# Fitting a nanobody to the aromatic surface of RsfS

How can a binder cover exposed aromatic rings and leucines while accommodating the charged groups around them? That is the problem posed by this site on the ribosomal silencing factor RsfS from Thermotogota. All structures and binding outcomes here are computed, not measured.

Target sequence: MDGNIREIVKILYDKEAADIVLLDVSEVSNLTSYFVIATANSDPHMEALRDGILDFLEKHNVPVIYYDKGKGYDWMVIDCGYFIVHIFSNRGREFYALEDLWLNAKRYDVEEIISL

Starting nanobody: QVQLQESGGGLVQAGGSLRLSCAASGSLSGILAEGWYRQAPGKEREFVAGINKRDKTIYADSVKGRFTISRDNAKNTVYLQMNSLKPEDTAVYYCAVLRFSRGMSGRGGLGDFNYWGQGTQVTVSS

Backbone model:
């Protein structure tokens, strides 16, 4: 497992994001290799998750192709090329159900990613 | 490429009903959601109703209880049943779908759908 993705999942977990899912889409998509998917419970929470991840990416010199800078999102994206982070509001997670497009992808739960 | 064909618009008296239809054809893979938007003259486009692949529905507050979105998967068709119509419902109604692509987001609430029909006029007279 890539160390940057592991640390991003840990940041999401430590900041209490819900429903954290890692999908390995490398064999089923040519868009990217991994999706990191999480749910925030409020606008300030979503912004805190985004900002925490961006701070990590900057400090570790991980290139960012694009990220959503605003607020009031139901679906926020941080695109780092070989992986993309998706942060949803509760209603966005439920409505968009993004992982349903990738049912054949290898899926990791939080305990597989984070040592206790 | 997704093609969307709308029908069912027209003129109706206040309190009346209309059913809009949207037939989808072409490349249908990767669709996360289908829905309806409307735009009244001089106003911004607004979300009306959406339905996802799990048949979960979401409605704008202004239409809850009066409008119903549904889908017939065998016909690749989405419907908007509009009851108890008011003059304020007068608008061009657009069918739209959200097809997953890199770099999309749902900014500004539910409704950055990326493929649109041509629109159908609904006019509600008093």
């Amino acid at each position: 497992m890539d160390g940057n993705i592991r640390e991003i999942v840990k940041i999401l977990y430590d900041k209490e994001a819900a429903d954290i899912v890692l999908l390995d889409v490398s064999e089923v998509s040519n868009l990217t290799s991994y999706f990191v998917i999480a749910t925030a419970n409020s606008d300030p929470h979503m912004e805190a998750l985004r900002d925490g991840i961006l701070d990590f990416l900057e400090k570790h010199n991980v290139p960012v192709i694009y990220y959503d800078k605003g607020k009031g999102y139901d679906w926020m994206v941080i695109d780092c090329g070989y992986f993309i982070v998706h942060i949803f509001s509760n209603r966005g997670r439920e409505f968009y159900a993004l992982e349903d497009l990738w049912l054949n992808a290898k899926r990791y739960d939080v305990e597989e990613i984070i040592s206790l | 490429q997704v093609q969307l064909q709308e029908s069912g618009g027209g003129l109706v008296q206040a309190g009346g009903s209309l059913r809009l239809s949207c037939a989808a054809s072409g490349s249908l893979s990767g669709i996360l959601a289908e829905g309806w938007y409307r735009q009244a003259p001089g106003k911004e486009r607004e979300f009306v109703a959406g339905i996802n692949k799990r048949d979960k529905t979401i409605y704008a507050d202004s239409v809850k209880g009066r409008f119903t979105i549904s889908r017939d998967n065998a016909k690749n068709t989405v419907y908007l049943q509009m009851n108890s119509l008011k003059p304020e419902d007068t608008a061009v109604y657009y069918c739209a779908v959200l097809r997953f692509s890199r770099g999309m987001s749902g900014r500004g609430g539910l409704g950055d759908f990326n493929y649109w029909g041509q629109g159908t006029q609904v006019t509600v007279s008093s």

Numbering runs sequentially along each chain, and residues belong to the nanobody unless marked as the target's. Each step is compared with the parent sequence, the best design so far, which changes only after a predicted gain.

## Step 1: G109V

What happens when a CDR3 glycine becomes valine?

Result: The substitution comes out ahead in the prediction and is kept. Glycine only grazes the target, whereas valine rests against target D74, R91 and F95, and its backbone hydrogen-bonds to target D74 and Y96. A small branched side chain probably fills unused space.

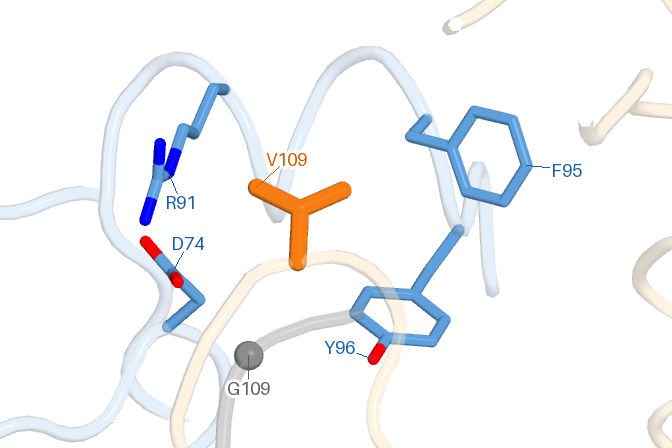
G109V near target D74, R91, F95 and Y96, with the old binder overlaid on the new pose, the old residue gray, the new orange and the target's blue. Each close-up shows one of several predicted models, with close polar atoms joined by dashes; the description keeps to bonds found in a majority of the models.

## Step 2: G106L

How does leucine fare in place of another CDR3 glycine?

Result: The calculation disfavors it. Leucine keeps the backbone hydrogen bonds to target D74 and W75 and adds packing against target W75 and Y96, but N52 loses its bond to the backbone of target E94. Added contact may not repay the loss of glycine's flexibility.

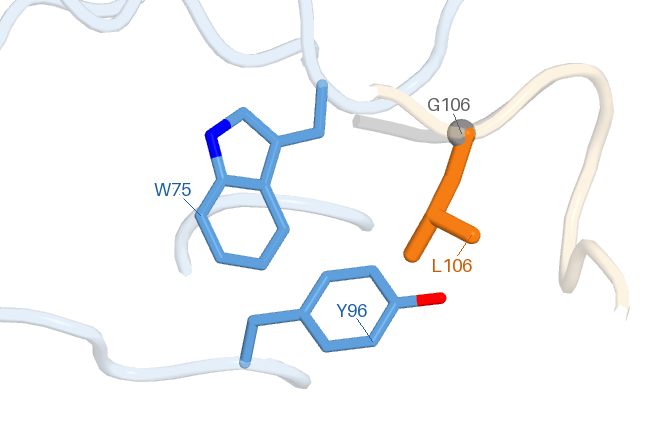
G106L beside target W75 and Y96.

## Step 3: A33V and S105R

What follows from a larger side chain in CDR1 and a positive charge in CDR3?

Result: The pair brings a predicted gain and joins the parent sequence. V33 reaches target Y96 as well as F95. R105 gives up serine's contacts with target D68 and V77 to lie against target Y66, and neighboring backbone bonds rearrange. Either substitution could be responsible.

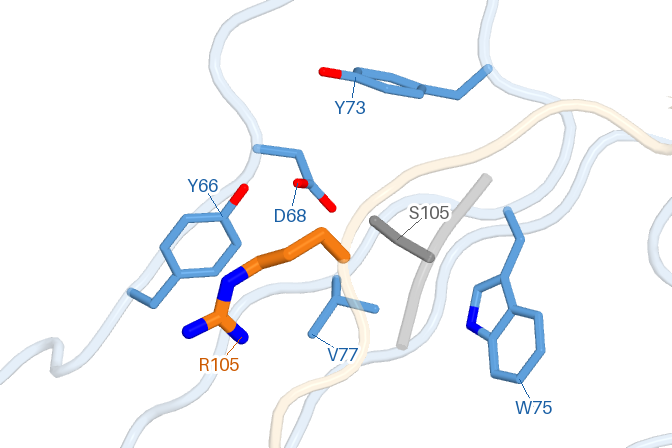
S105R among target Y66, D68 and V77.

## Step 4: G106R and V109Y

How does CDR3 respond to two bulkier residues?

Result: The design falls behind in the prediction. R106 forms a salt bridge with target D68, but Y109 loses valine's contacts with target D74 and F95, and R107 loses its backbone pairing with target D74 and W75. Together the larger residues appear to unseat the loop.

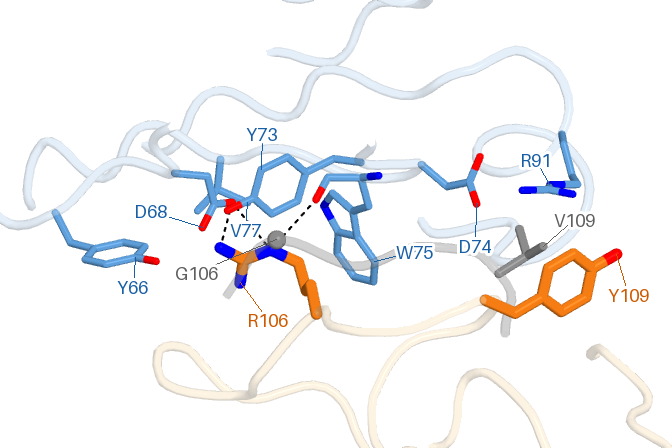
G106R and V109Y with target D68, D74, W75 and R91.

## Step 5: L110F

Does exchanging a CDR3 leucine for an aromatic ring matter?

Result: The calculation favors phenylalanine, which is carried forward. Neither residue touches the target consistently, so the contacts do not explain the gain.

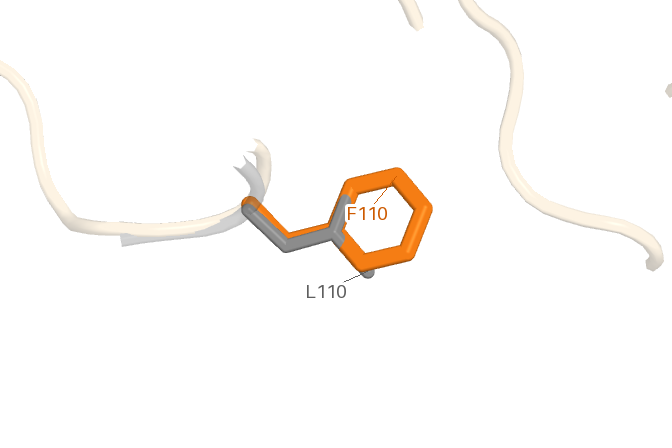
L110F, with no target residue close enough to draw.

## Step 6: L98Q

What if a leucine near the start of CDR3 turns polar?

Result: The predicted loss is large. Leucine lies against the ring of target Y96, which glutamine hardly reaches. An amide is probably a poor replacement for hydrocarbon here, and new polar contacts from R105 do not compensate.

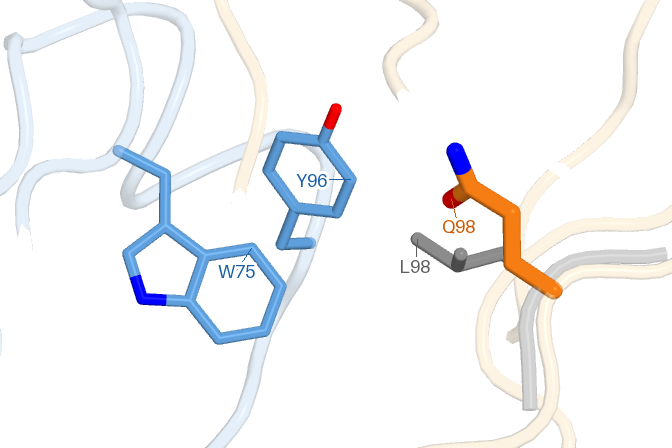
L98Q near target W75 and Y96.

## Step 7: I31V, F100Y and M104I

What do conservative substitutions in CDR1 and CDR3 add up to?

Result: They come out ahead in the prediction, and all three are kept. V31 still only brushes target L101, and I104 still meets target W75. Y100 occupies the same pocket as phenylalanine, formed by target L31, F35, W75, H86, L98, L101 and W102. These unchanged contacts leave the source of the gain unclear.

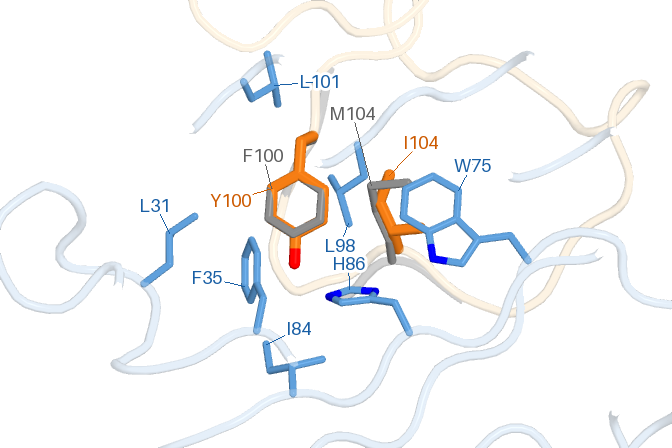
F100Y and M104I with target L31, F35, W75, H86 and L101.

## Step 8: L32Y, I58K and I104V

What comes of a ring in CDR1, a charge in CDR2 and a shorter side chain in CDR3?

Result: The calculation strongly disfavors the combination. In the parent sequence, L32 and I104 touch target W75, while I58 touches target F95. The variant cannot be placed reliably on the target, so its contacts are unknown and no single substitution can be blamed.

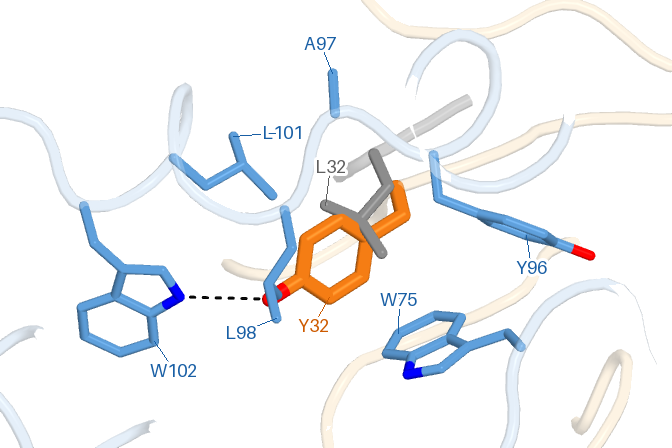
L32Y with target W75, L98 and L101.

## Step 9: Y100A

What happens when a CDR3 tyrosine is trimmed to alanine?

Result: Alanine comes out behind in the prediction. It only skims target L31, L101 and W102, and no longer reaches target F35, W75, H86 or L98. The likely cost is a hydrophobic pocket left largely empty.

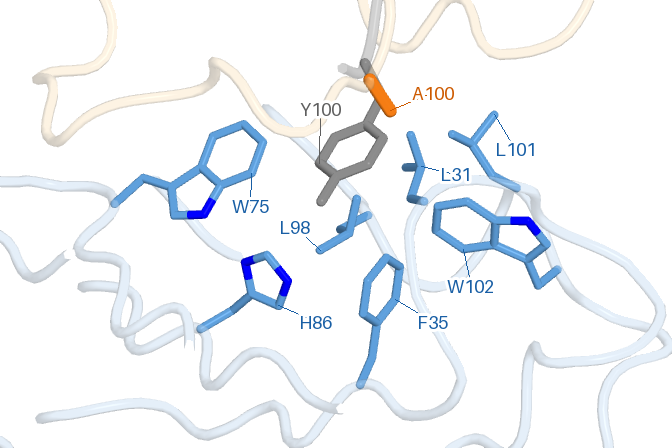
Y100A among target L31, F35, W75, H86, L101 and W102.

## Step 10: R107Y

How does tyrosine compare with arginine in the middle of CDR3?

Result: It produces a large predicted loss. Arginine lies along target W75 and Y96 and pairs its backbone with target D74 and W75. Tyrosine keeps only the bond to target D74, and G108 and V109 also lose contacts. A rigid ring seems to fit this stretch less well than a flexible chain.

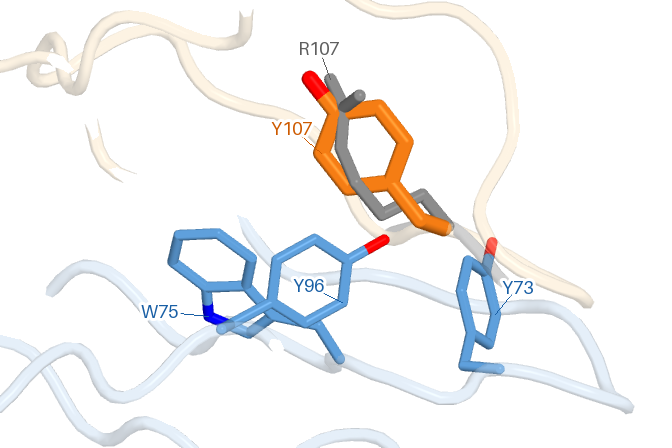
R107Y near target Y73, W75 and Y96.

## Step 11: L32Y

What does this CDR1 substitution do by itself?

Result: It falls far behind in the prediction. Like leucine, tyrosine meets target W75, L98 and L101, but Y100 loses contact with target H86 and L101, and R102 with target I84. The ring may crowd its neighbors, which could also account for step 8.

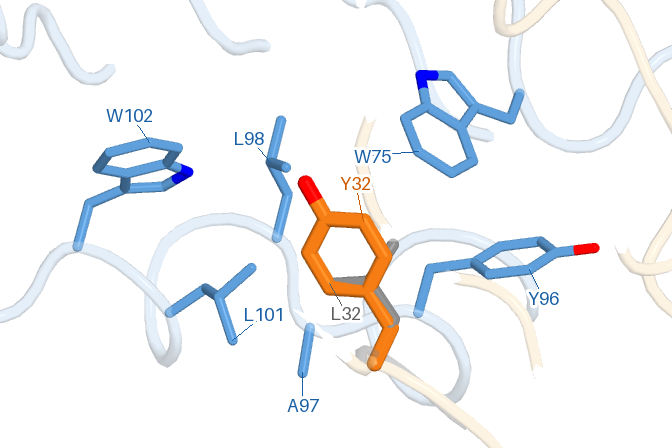
L32Y beside target W75, L98 and L101.

## Step 12: I51D, I58V and G111L

How do an acid and a smaller residue in CDR2 combine with a new CDR3 leucine?

Result: The set is heavily disfavored by the calculation. V58 still touches target F95, D51 remains marginal, and L111 finds no lasting partner, so contacts explain little. One possibility is that aspartate disturbs a position that usually faces the nanobody's core.

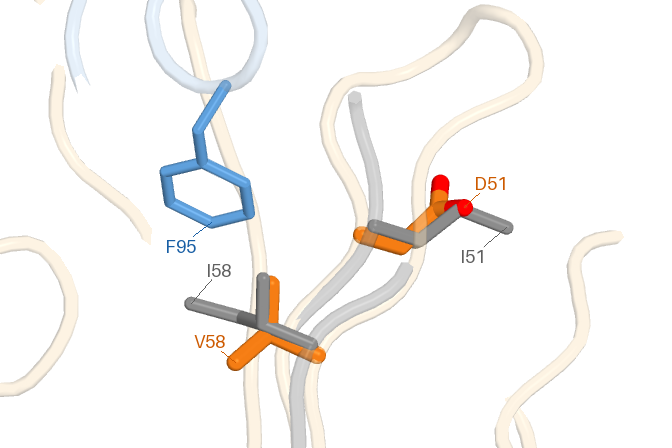
I51D and I58V with target F95.

## Step 13: V33E

What is the effect of a negative charge in CDR1?

Result: A large predicted loss follows. Valine touches target F95 and Y96, while glutamate retains only the first. Placing a carboxylate against these rings probably strips it of water without supplying an opposite charge.

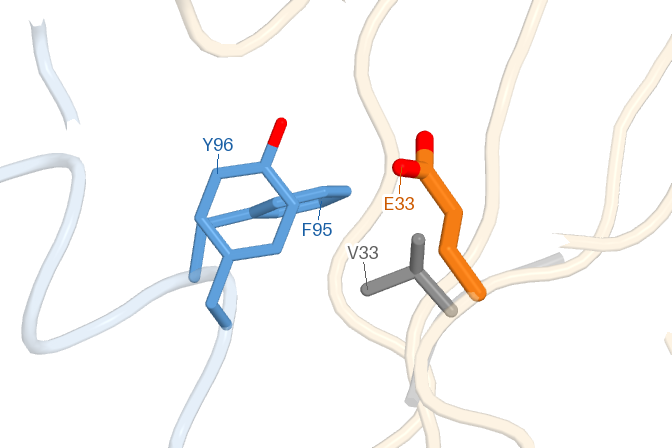
V33E beside target F95 and Y96.

## Step 14: G111D

And what about a negative charge late in CDR3?

Result: The prediction is essentially level, and the parent sequence stays. Glycine scarcely meets target Y96, and aspartate makes no steady contact, so its charge may simply remain in water.

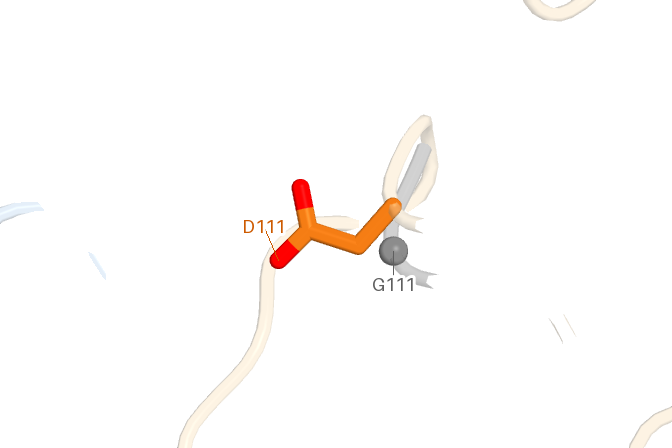
G111D, with no target residue near enough to show.

## Step 15: L98N

How does an amide close to leucine's size fare at this CDR3 position?

Result: Asparagine comes out far behind in the prediction. Packing against target Y96 gives way to glancing contact with target W75 and Y96. Together with L98Q, this suggests that the position needs a nonpolar side chain.

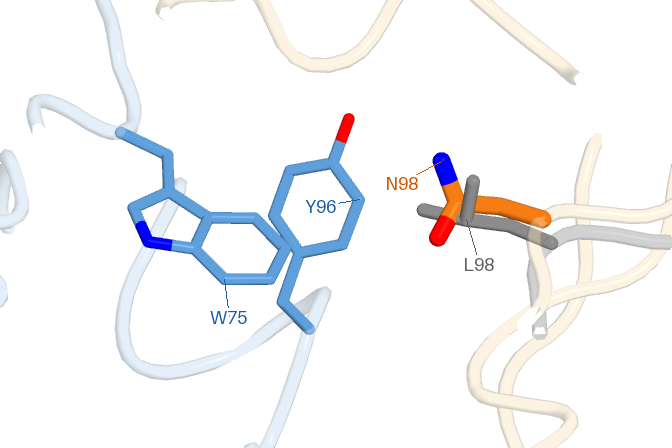
L98N near target W75 and Y96.

## Step 16: N52F, I58V and R102N

What if CDR2 is reshaped while CDR3 gives up a charge?

Result: The combination brings a large predicted loss. F52 touches target F95 and Y96 but lacks asparagine's hydrogen bonds to the backbone of target E94 and F95. N102 forfeits the salt bridge to target D79 and the bonds to the backbone of target L31 and G81. Losing these polar anchors is a plausible cause, though their effects cannot be separated.

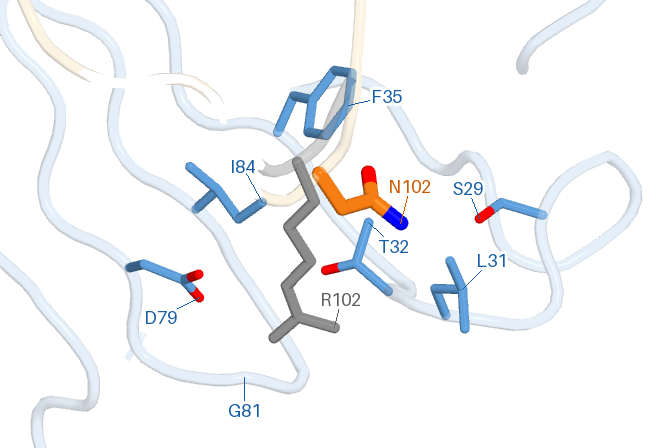
R102N with target L31, D79, G81 and I84.

## Step 17: L32G

What happens when this CDR1 side chain is removed altogether?

Result: The calculation disfavors glycine. Contact with target W75 and L98 disappears, and little remains with target L101. Since tyrosine also loses here, leucine's intermediate size appears to suit the space.

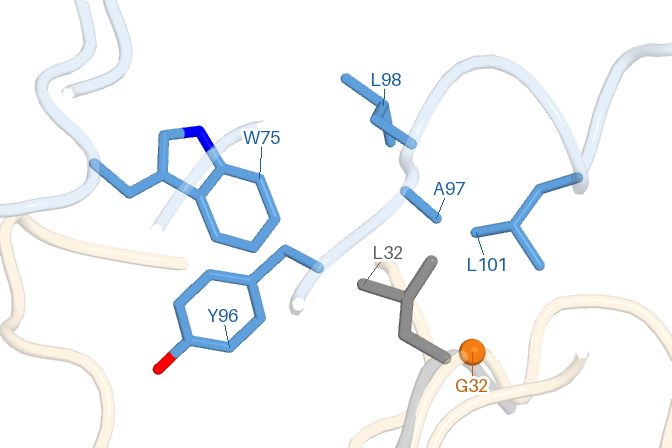
L32G beside target W75, L98 and L101.

## Step 18: R105S

Does restoring the original CDR3 serine change anything?

Result: The two designs are about even in the prediction, so arginine stays. Both residues touch target Y66. This hints that A33V supplied the gain in step 3, although the parent sequence has changed since then.

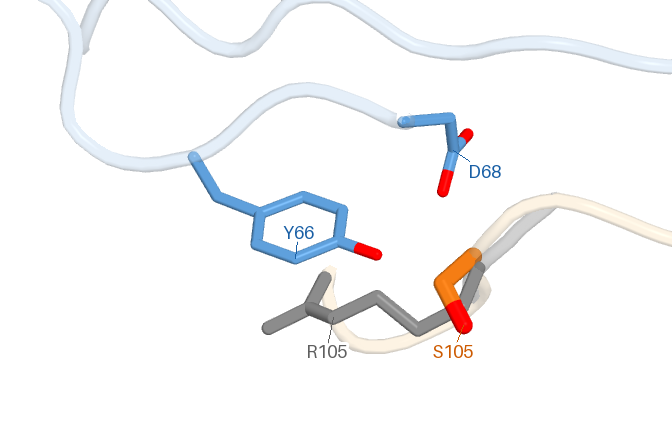
R105S near target Y66 and D68.

## The final design

The best design is the one from step 7, carrying I31V, A33V, F100Y, M104I, S105R, G109V and L110F. It comes out far ahead of the start in the prediction, with a confidently modelled interface.

Final sequence: QVQLQESGGGLVQAGGSLRLSCAASGSLSGVLVEGWYRQAPGKEREFVAGINKRDKTIYADSVKGRFTISRDNAKNTVYLQMNSLKPEDTAVYYCAVLRYSRGIRGRGVFGDFNYWGQGTQVTVSS

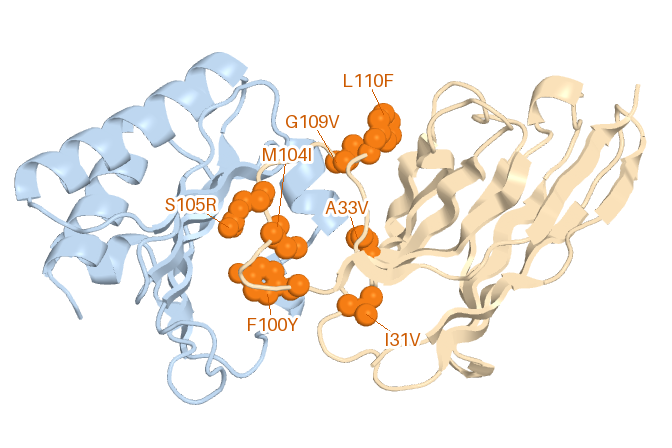
The final complex, with the target pale blue, the binder pale orange and side chains that differ from the start as orange spheres.

## What this target wants from a binder

The predictions favor closely fitted hydrophobic packing in two neighboring areas. Around target W75 and L101, they prefer an aromatic ring at binder position 100 and leucine at 32. Around target F95 and Y96, they prefer leucine at binder position 98 and compact valines at 33 and 109.

The favored designs surround this packing with polar anchors. N52 bonds to the target's backbone, while R54, K56 and R102 pair with target D100, E94 and D79 respectively, though none is tested alone. Glycine at 106 and arginine at 107 appear to help CDR3 lie along the backbone of target D74 and W75.

The calculations disfavor amides at binder position 98, an acid at 33, bulk at 106, tyrosine at 32 or 107, and cutting back the side chains at 32 or 100. They tolerate the charge changes tried at 105 and 111. An added contact is therefore best judged alongside whatever its neighbors are predicted to lose.